The target is a hemerythrin-like domain-containing protein from Aquisalimonas sp. 2447.

Target sequence: MADLTDKMRLERCRIIRLLDLQLGSRPGTSEWNDGLNQLERIVERQFAREDDLVLGARCAPNGQGYVRDLYTQVAELRGRVPRLFSEARASNPDMAFMGYLRLSVTLRRWADFLERGI

Starting nanobody, numbered sequentially along its chain: QVQLQESGGGLVQPGGSLRLSCAASGFTGRLILAGWFRQAPGKEREFVAASDIEYGITNYADSVKGRFTISTDNAKNTVYLQMNSLNSGDTAVYYCAAEYDYRGGGYGSNDKLYWGQGTQVTVSS

Structure prediction before any mutation:
């Protein structure tokens, strides 16, 4: 449990850094698209790791109800993420930037929620 | 249902200033993301400015950088655009956009971007 929490904290820091680095490029450039692709791969990997945690918690003999509630709330934020990546790839660069800001807020909230809940 | 309404538009001489406001009606929660867009006749809507209120990230279109400032009053759920050194290229209908957190505590939103009705800005000499 502590080792998984430390791993998730490190990956959250990496995701936040990638969100900051994305602002060094402009929508409509290859840099922008490459940054989003890298970010999406890392986010998807972290979400899969979280799925393993939820499955483990449900199967544990003394699984915690608040852990299950925690990951239910996290699932709501995660459910927005695929659409927000699509919005950040919008063909109109100005709409893509607004989509990126919404993605950034959502991922930062996801990270903040997990920091407080663990 | 949240309704956004811009105000503060009007006729101004080149080099002048205007301050646009965007007020929400209905239950909104806390403002988390704000933006301004504009549309000139015969053109597509274009981005002007945006702010991530929680994390302090702002960005501006190149054409307005240094002249326009987005700001917010979170206690009033109001978004502002200070426009200085206006020129004829700034003539447009200006729209605000906002996203709100309805849960309190900063962790939930309805995942919806609300748009205002628009206010006309005309720069003429």
């Amino acid at each position: 449990m502590a080792d998984l929490t430390d791993k998730m904290r490190l990956e959250r820091c990496r995701i936040i850094r990638l969100l900051d680095l994305q602002l060094g490029s402009r929508p409509g450039t290859s840099e922008w698209n490459d940054g989003l692709n890298q970010l999406e791969r890392i986010v998807e990997r972290q979400f899969a790791r979280e799925d393993d945690l939820v499955l483990g918690a449900r199967c544990a003999p003394n699984g915690q109800g608040y852990v299950r509630d925690l990951y239910t709330q996290v699932a709501e934020l995660r459910g927005r993420v695929p659409r927000l990546f699509s919005e950040a790839r919008a063909s109109n660069p100005d709409m893509a930037f607004m989509g990126y800001l919404r993605l950034s807020v959502t991922l930062r909230r996801w990270a903040d929620f997990l920091e407080r809940g663990i | 249902q949240v309704q956004l309404q811009e105000s503060g538009g009007g006729l101004v001489q080149p080099g002048g200033s205007l301050r646009l406001s965007c007020a929400a009606s209905g239950f909104t929660g806390r403002l988390i993301l704000a933006g301004w867009f504009r549309q000139a006749p015969g053109k597509e809507r274009e981005f002007v400015a945006a702010s991530d209120i929680e994390y302090g990230i702002t960005n501006y279109a190149d054409s307005v950088k240094g002249r326009f400032t987005i700001s917010t009053d979170n206690a009033k759920n109001t978004v502002y655009l200070q426009m200085n050194s206006l020129n004829s290229g700034d003539t447009a209908v200006y729209y605000c956009a906002a996203e709100y957190d309805y849960r309190g505590g900063g962790y939930g939103s309805n995942d919806k971007l609300y748009w205002g009705q628009g206010t006309q800005v005309t720069v003429s000499s």

All structures and binding outcomes here are computer predictions, not measurements.

## Round 1

The binder variant with D52L in CDR2 and D101P, G108A and L113E in CDR3 is predicted to engage the target less strongly than the starting design. Neither molecule has a reliable modelled position on the target, so contacts cannot explain the difference.

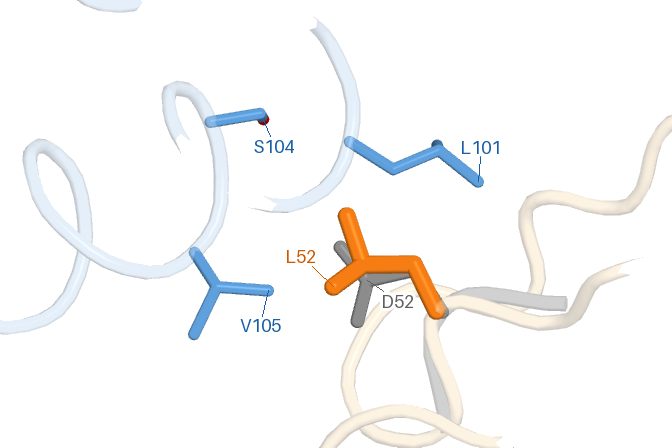
Binder D52L with target L101, S104 and V105; close-ups show old side chains in gray, new ones in orange and target residues in blue. These views use one predicted model apiece and draw its polar contacts as dashes; a bond that most other predictions lack is treated as absent in the text.

## Round 2

Against the start, L33E and G35Y in CDR1 compute as negative for binding. They add a charge and an aromatic ring, but the binder still finds no dependable placement.

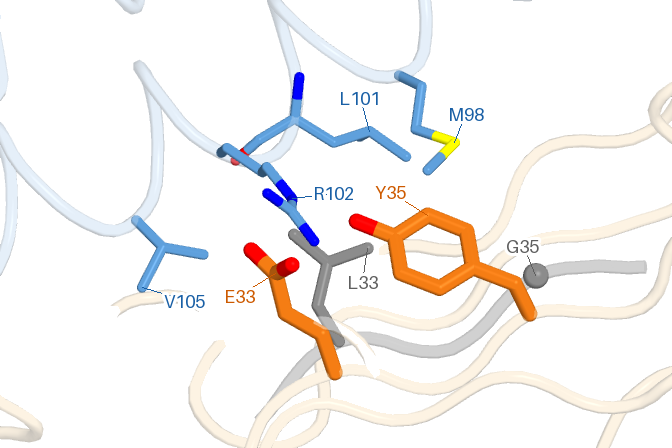
Binder L33E and G35Y with target M98, L101, R102 and V105.

## Round 3

With G35K in CDR1 and R103K in CDR3, the binder is expected to hold the target less tightly than the start does. One change adds a positive charge and the other preserves one; the binding geometry stays uncertain.

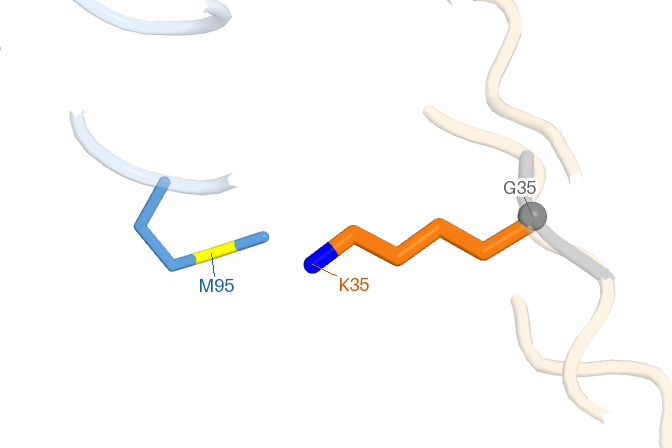
Binder G35K with target M95, the old binder overlaid on the new pose.

## Round 4

With D52F in CDR2 and G106E, G108W and D111E in CDR3, predicted binding goes down from the start. Larger side chains replace two flexible glycines, but there are no trustworthy contacts to interpret.

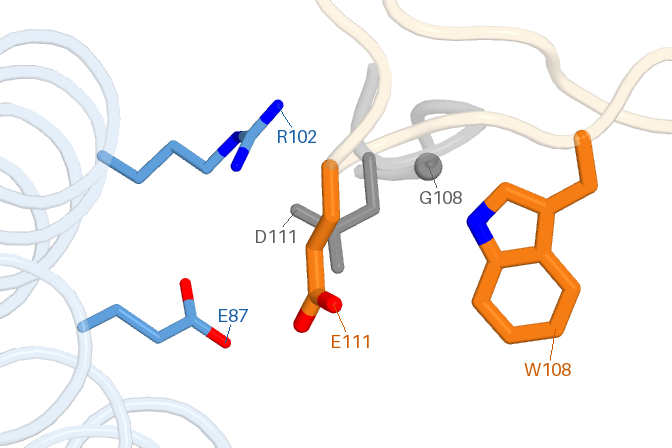
Binder D111E and G108W with target E87 and R102, the old binder overlaid on the new pose.

## Round 5

With Y55D in CDR2 and D101Q, R103S and S109Q in CDR3, the modelled association seems to deteriorate relative to the start. The pose is again unresolved, and the starting sequence remains the working design.

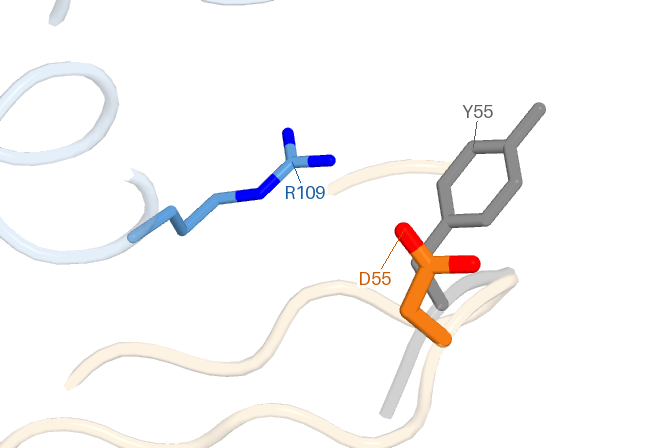
Binder Y55D with target R109, the old binder overlaid on the new pose.

## Round 6

The variant with R30Y in CDR1 and T58L in CDR2 is predicted to engage the target far more strongly, and becomes the working design. A defined pose appears, in which binder E99 forms a salt bridge with target R102 and binder I32 rests against target R109.

Neither new residue touches the target consistently, so direct contacts do not explain the gain. Removing a positive charge may ease the approach to an arginine-rich surface, though the two changes cannot be separated.

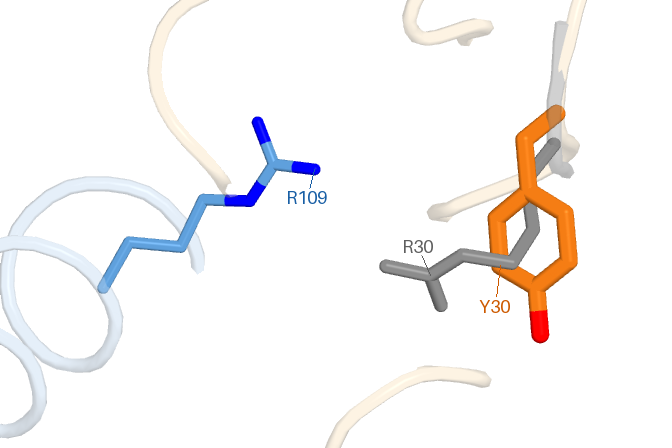
Binder R30Y with target R109.

## Round 7

Against the working design, E99D and Y102P in CDR3 compute as strongly negative for binding. The defined pose disappears. Binder Y102 had no stable contact, whereas E99 paired with target R102. Aspartate keeps the charge but is one carbon shorter, which may matter in this arrangement; proline could also reshape the loop.

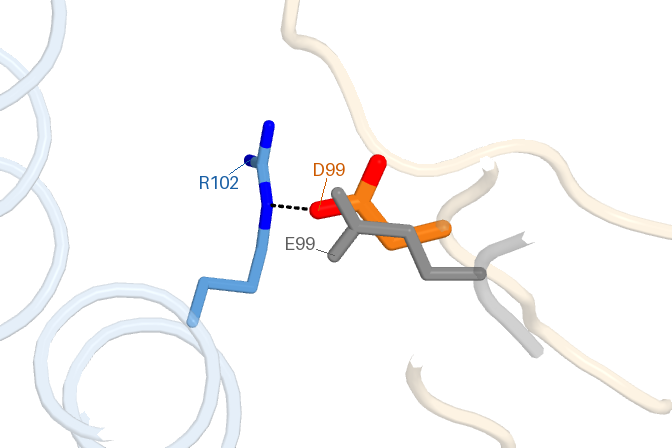
Binder E99D with target R102.

## Round 8

With I32F in CDR1 and E99I in CDR3, the binder is expected to bind far less tightly than the working design. No reliable pose remains. Isoleucine at 99 cannot form the salt bridge to target R102, and phenylalanine at 32 may fit poorly where isoleucine lay against target R109. Either could account for the loss.

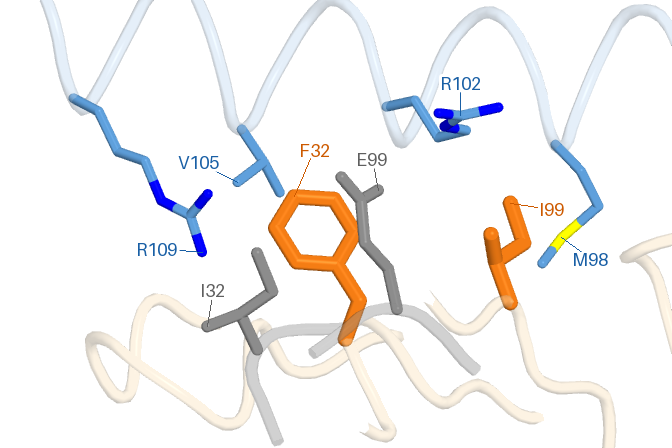
Binder I32F and E99I with target M98, R102, V105 and R109.

## Round 9

With Y100F and Y102P in CDR3, predicted binding goes up, and both changes are carried forward. Neither position contacts the target steadily before or after, but other contacts rearrange. Binder E99 gains a salt bridge to target R80, while binder Y107 settles against target R80 and hydrogen-bonds to target R109. Binder E54 loses its salt bridge to target R109, and binder S109 and D111 lose backbone hydrogen bonds to target R80 and R102, respectively.

The benefit may come from altered loop shape. Y102P also featured in round 7, so its accompanying change evidently matters.

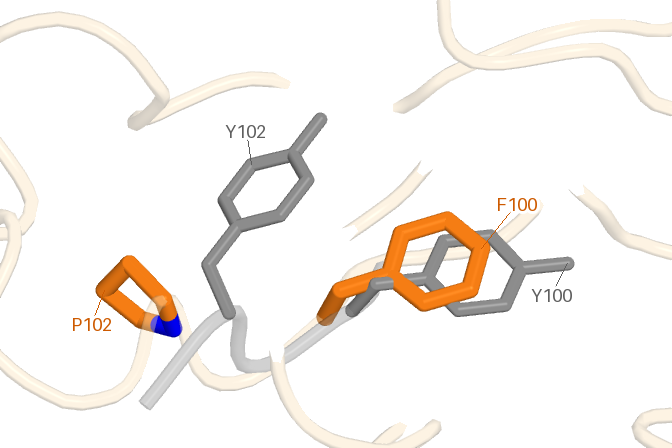
Binder Y100F and Y102P, with no target residue near enough to draw.

## Round 10

With L31I in CDR1 and E99D in CDR3, the modelled association seems to deteriorate sharply from the working design, and the pose becomes uncertain. Binder L31 made no lasting contact, while E99 bridged target R80 and R102. The shorter acid is again a suspect, although it is not tested alone.

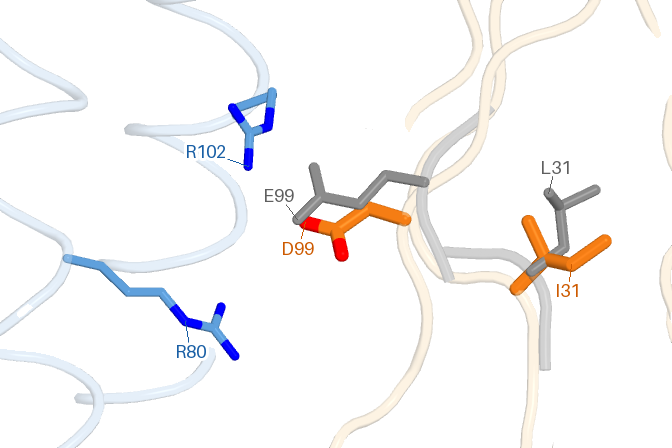
Binder E99D and L31I with target R80 and R102.

## Round 11

The variant with L33A in CDR1, I53P in CDR2, and E99D and G104T in CDR3 is predicted to engage the target more strongly, and becomes the working design.

The pose shifts. Binder L33 lay against target M98, L101 and R102, whereas alanine touches only L101. Binder D99 keeps the salt bridges to target R80 and R102 and also packs against R102. Binder P53 now grazes target R109, while position 104 still lacks a steady contact.

Binder L31 gains a backbone hydrogen bond to target R109, and binder I32 and A50 meet target V105 and F97, respectively. In the framework, F37, E44 and F47 lose their respective contacts with target D94, N92 and F97.

The smaller residue at 33 may permit a fit that suits the shorter acid, which would reconcile this result with rounds 7 and 10. The gain, however, belongs to the combination.

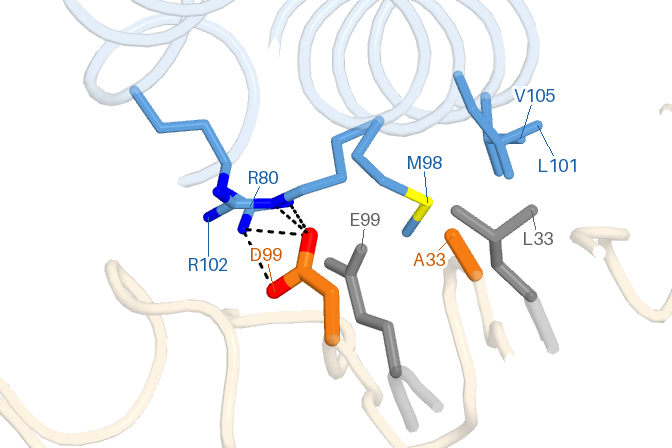
Binder L33A and E99D with target R80, M98, L101, R102 and V105.

## Round 12

Against the working design, the CDR3 reversions D99E and P102Y compute as strongly negative for binding. The pose is no longer dependable. In the shifted arrangement, binder P102 had nestled against target E76, L77 and R80, and D99 had paired with target R80 and R102. The larger residues served earlier designs, but may not fit this one.

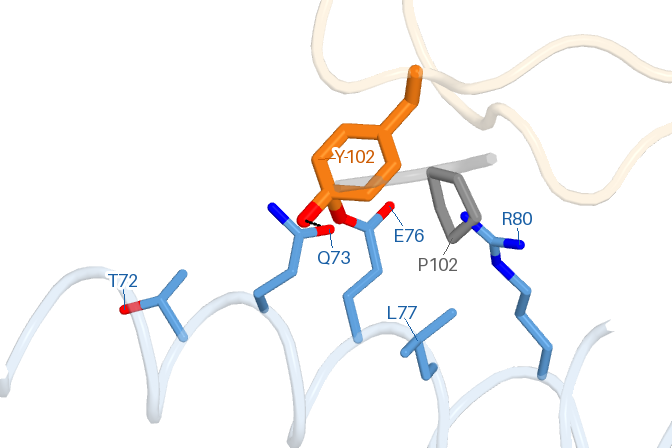
Binder P102Y with target T72, Q73, E76, L77 and R80.

## Round 13

With P53I in CDR2 and D101G, T104G and G106S in CDR3, the binder is expected to bind far less tightly than the working design. A pose survives, but binder 101 trades its salt bridge to target R109 for a faint touch on target R80. Binder I53 has no steady contact, and G104 and S106 only brush target E76.

Binder L31 loses its backbone hydrogen bond to target R109, and binder R103 leaves target L77. New contacts from binder Y30 to target R109 and binder G105 to target E76 apparently do not compensate. The missing acid at 101 is a plausible cause.

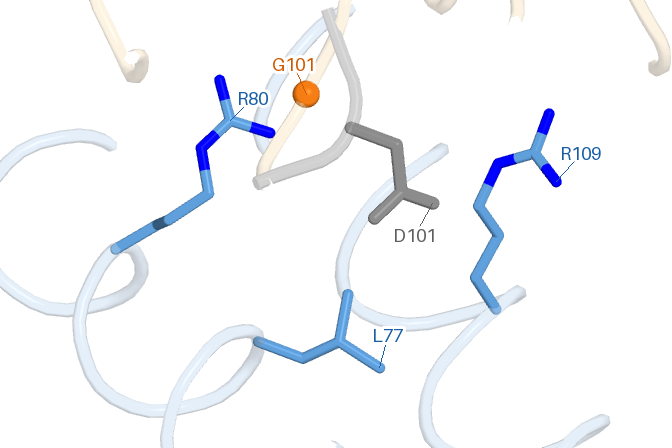
Binder D101G with target L77, R80 and R109.

## Round 14

With R103L and L113Y in CDR3, predicted binding falls steeply below that of the working design, leaving no credible pose. Binder R103 had packed on target L77 and hydrogen-bonded through its backbone to target E76. Leucine removes a like charge near target R109, but may not reproduce that fit. Tyrosine may also crowd the spot where binder L113 met target M98 and R102.

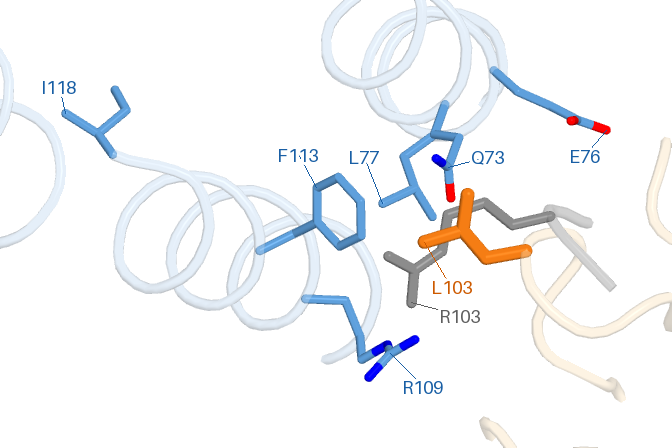
Binder R103L with target Q73, E76, L77, R109, F113 and I118.

## Round 15

With F100D and P102G in CDR3, the modelled association seems to deteriorate greatly from the working design, and the placement becomes unreliable. Binder F100 only skimmed target R80, while P102 sat against target E76, L77 and R80. Glycine gives up proline's ring and rigidity, perhaps loosening the loop. An added acid near an arginine is not enough in this pairing.

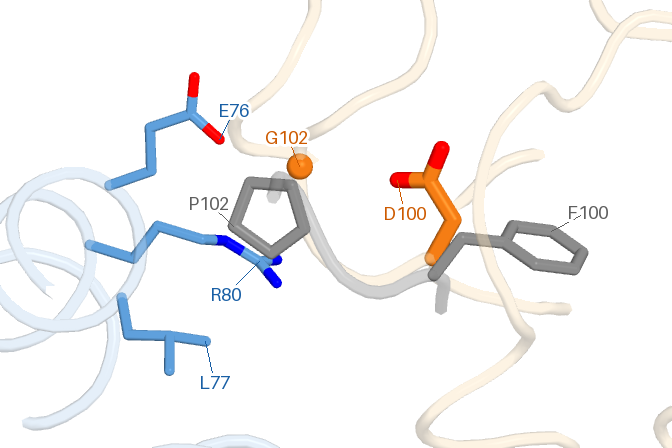
Binder P102G and F100D with target E76, L77 and R80.

## Round 16

The variant with N59Y in CDR2 and N110T in CDR3 is predicted to engage the target less strongly than the working design. Binder Y59 packs on target F97 as asparagine did, but binder A50 loses touch with that ring. Binder T110 lacks the backbone hydrogen bond that N110 made to target R80, suggesting a change in local loop shape.

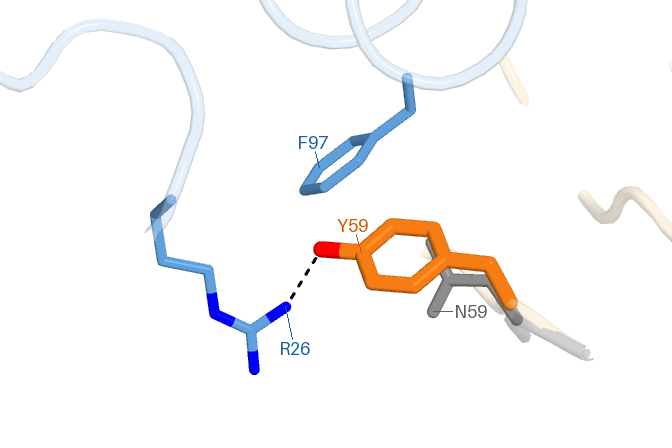
Binder N59Y with target R26 and F97.

## Round 17

Against the working design, Y55L in CDR2 with D99N, R103N and N110R in CDR3 computes as strongly negative for binding. No convincing pose remains. Binder Y55 had lain across target V105, R108, R109 and D112, hydrogen-bonding to D112 in a way leucine's side chain cannot. D99N removes the charge that paired with target R80 and R102, N110R puts a positive charge where the binder met R80, and R103N shortens the side chain against target L77. Any of these may contribute.

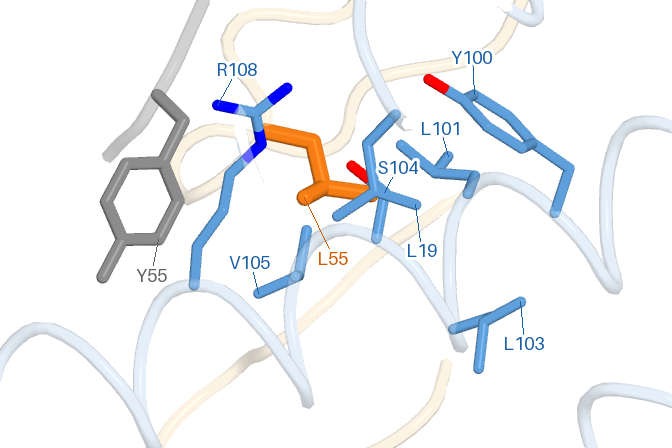
Binder Y55L with target L19, Y100, L101, L103, S104, V105 and R108, the variant overlaid on the earlier design's pose.

## What the target favors

The best design overall comes from round 11. It carries R30Y, L33A, I53P, T58L, E99D, Y100F, Y102P and G104T, and is predicted to bind far more strongly than the start, with a confidently modelled interface.

Final sequence: QVQLQESGGGLVQPGGSLRLSCAASGFTGYLIAAGWFRQAPGKEREFVAASDPEYGILNYADSVKGRFTISTDNAKNTVYLQMNSLNSGDTAVYYCAADFDPRTGGYGSNDKLYWGQGTQVTVSS

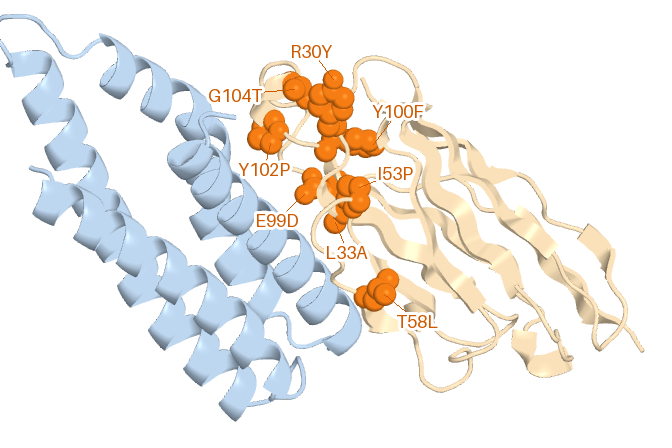
The final complex, with the target pale blue, the binder pale orange and side chains that differ from the start as orange spheres.

The predictions favor acids facing this target's helical arginines: binder D99 with target R80 and R102, binder E54 and D101 with target R109, and binder D111 with target R83. The target's nonpolar patch, including M95, F97, M98, L101 and V105, is covered largely by hydrophobic binder residues: I32, a small A33, F37, A50, I57 and L113. Binder Y55 supplies a broad ring and a hydrogen bond to target D112, while a compact, rigid P102 and a long R103 fit around target E76 and L77.

The predictions disfavor combinations that remove the acid at binder 99 or 101, replace P102, or enlarge the packing residues at 32 and 113. Because every round combines changes, these preferences are inferences, and they depend on context: aspartate at 99 is favored only in the shifted pose that accompanies L33A, I53P and G104T.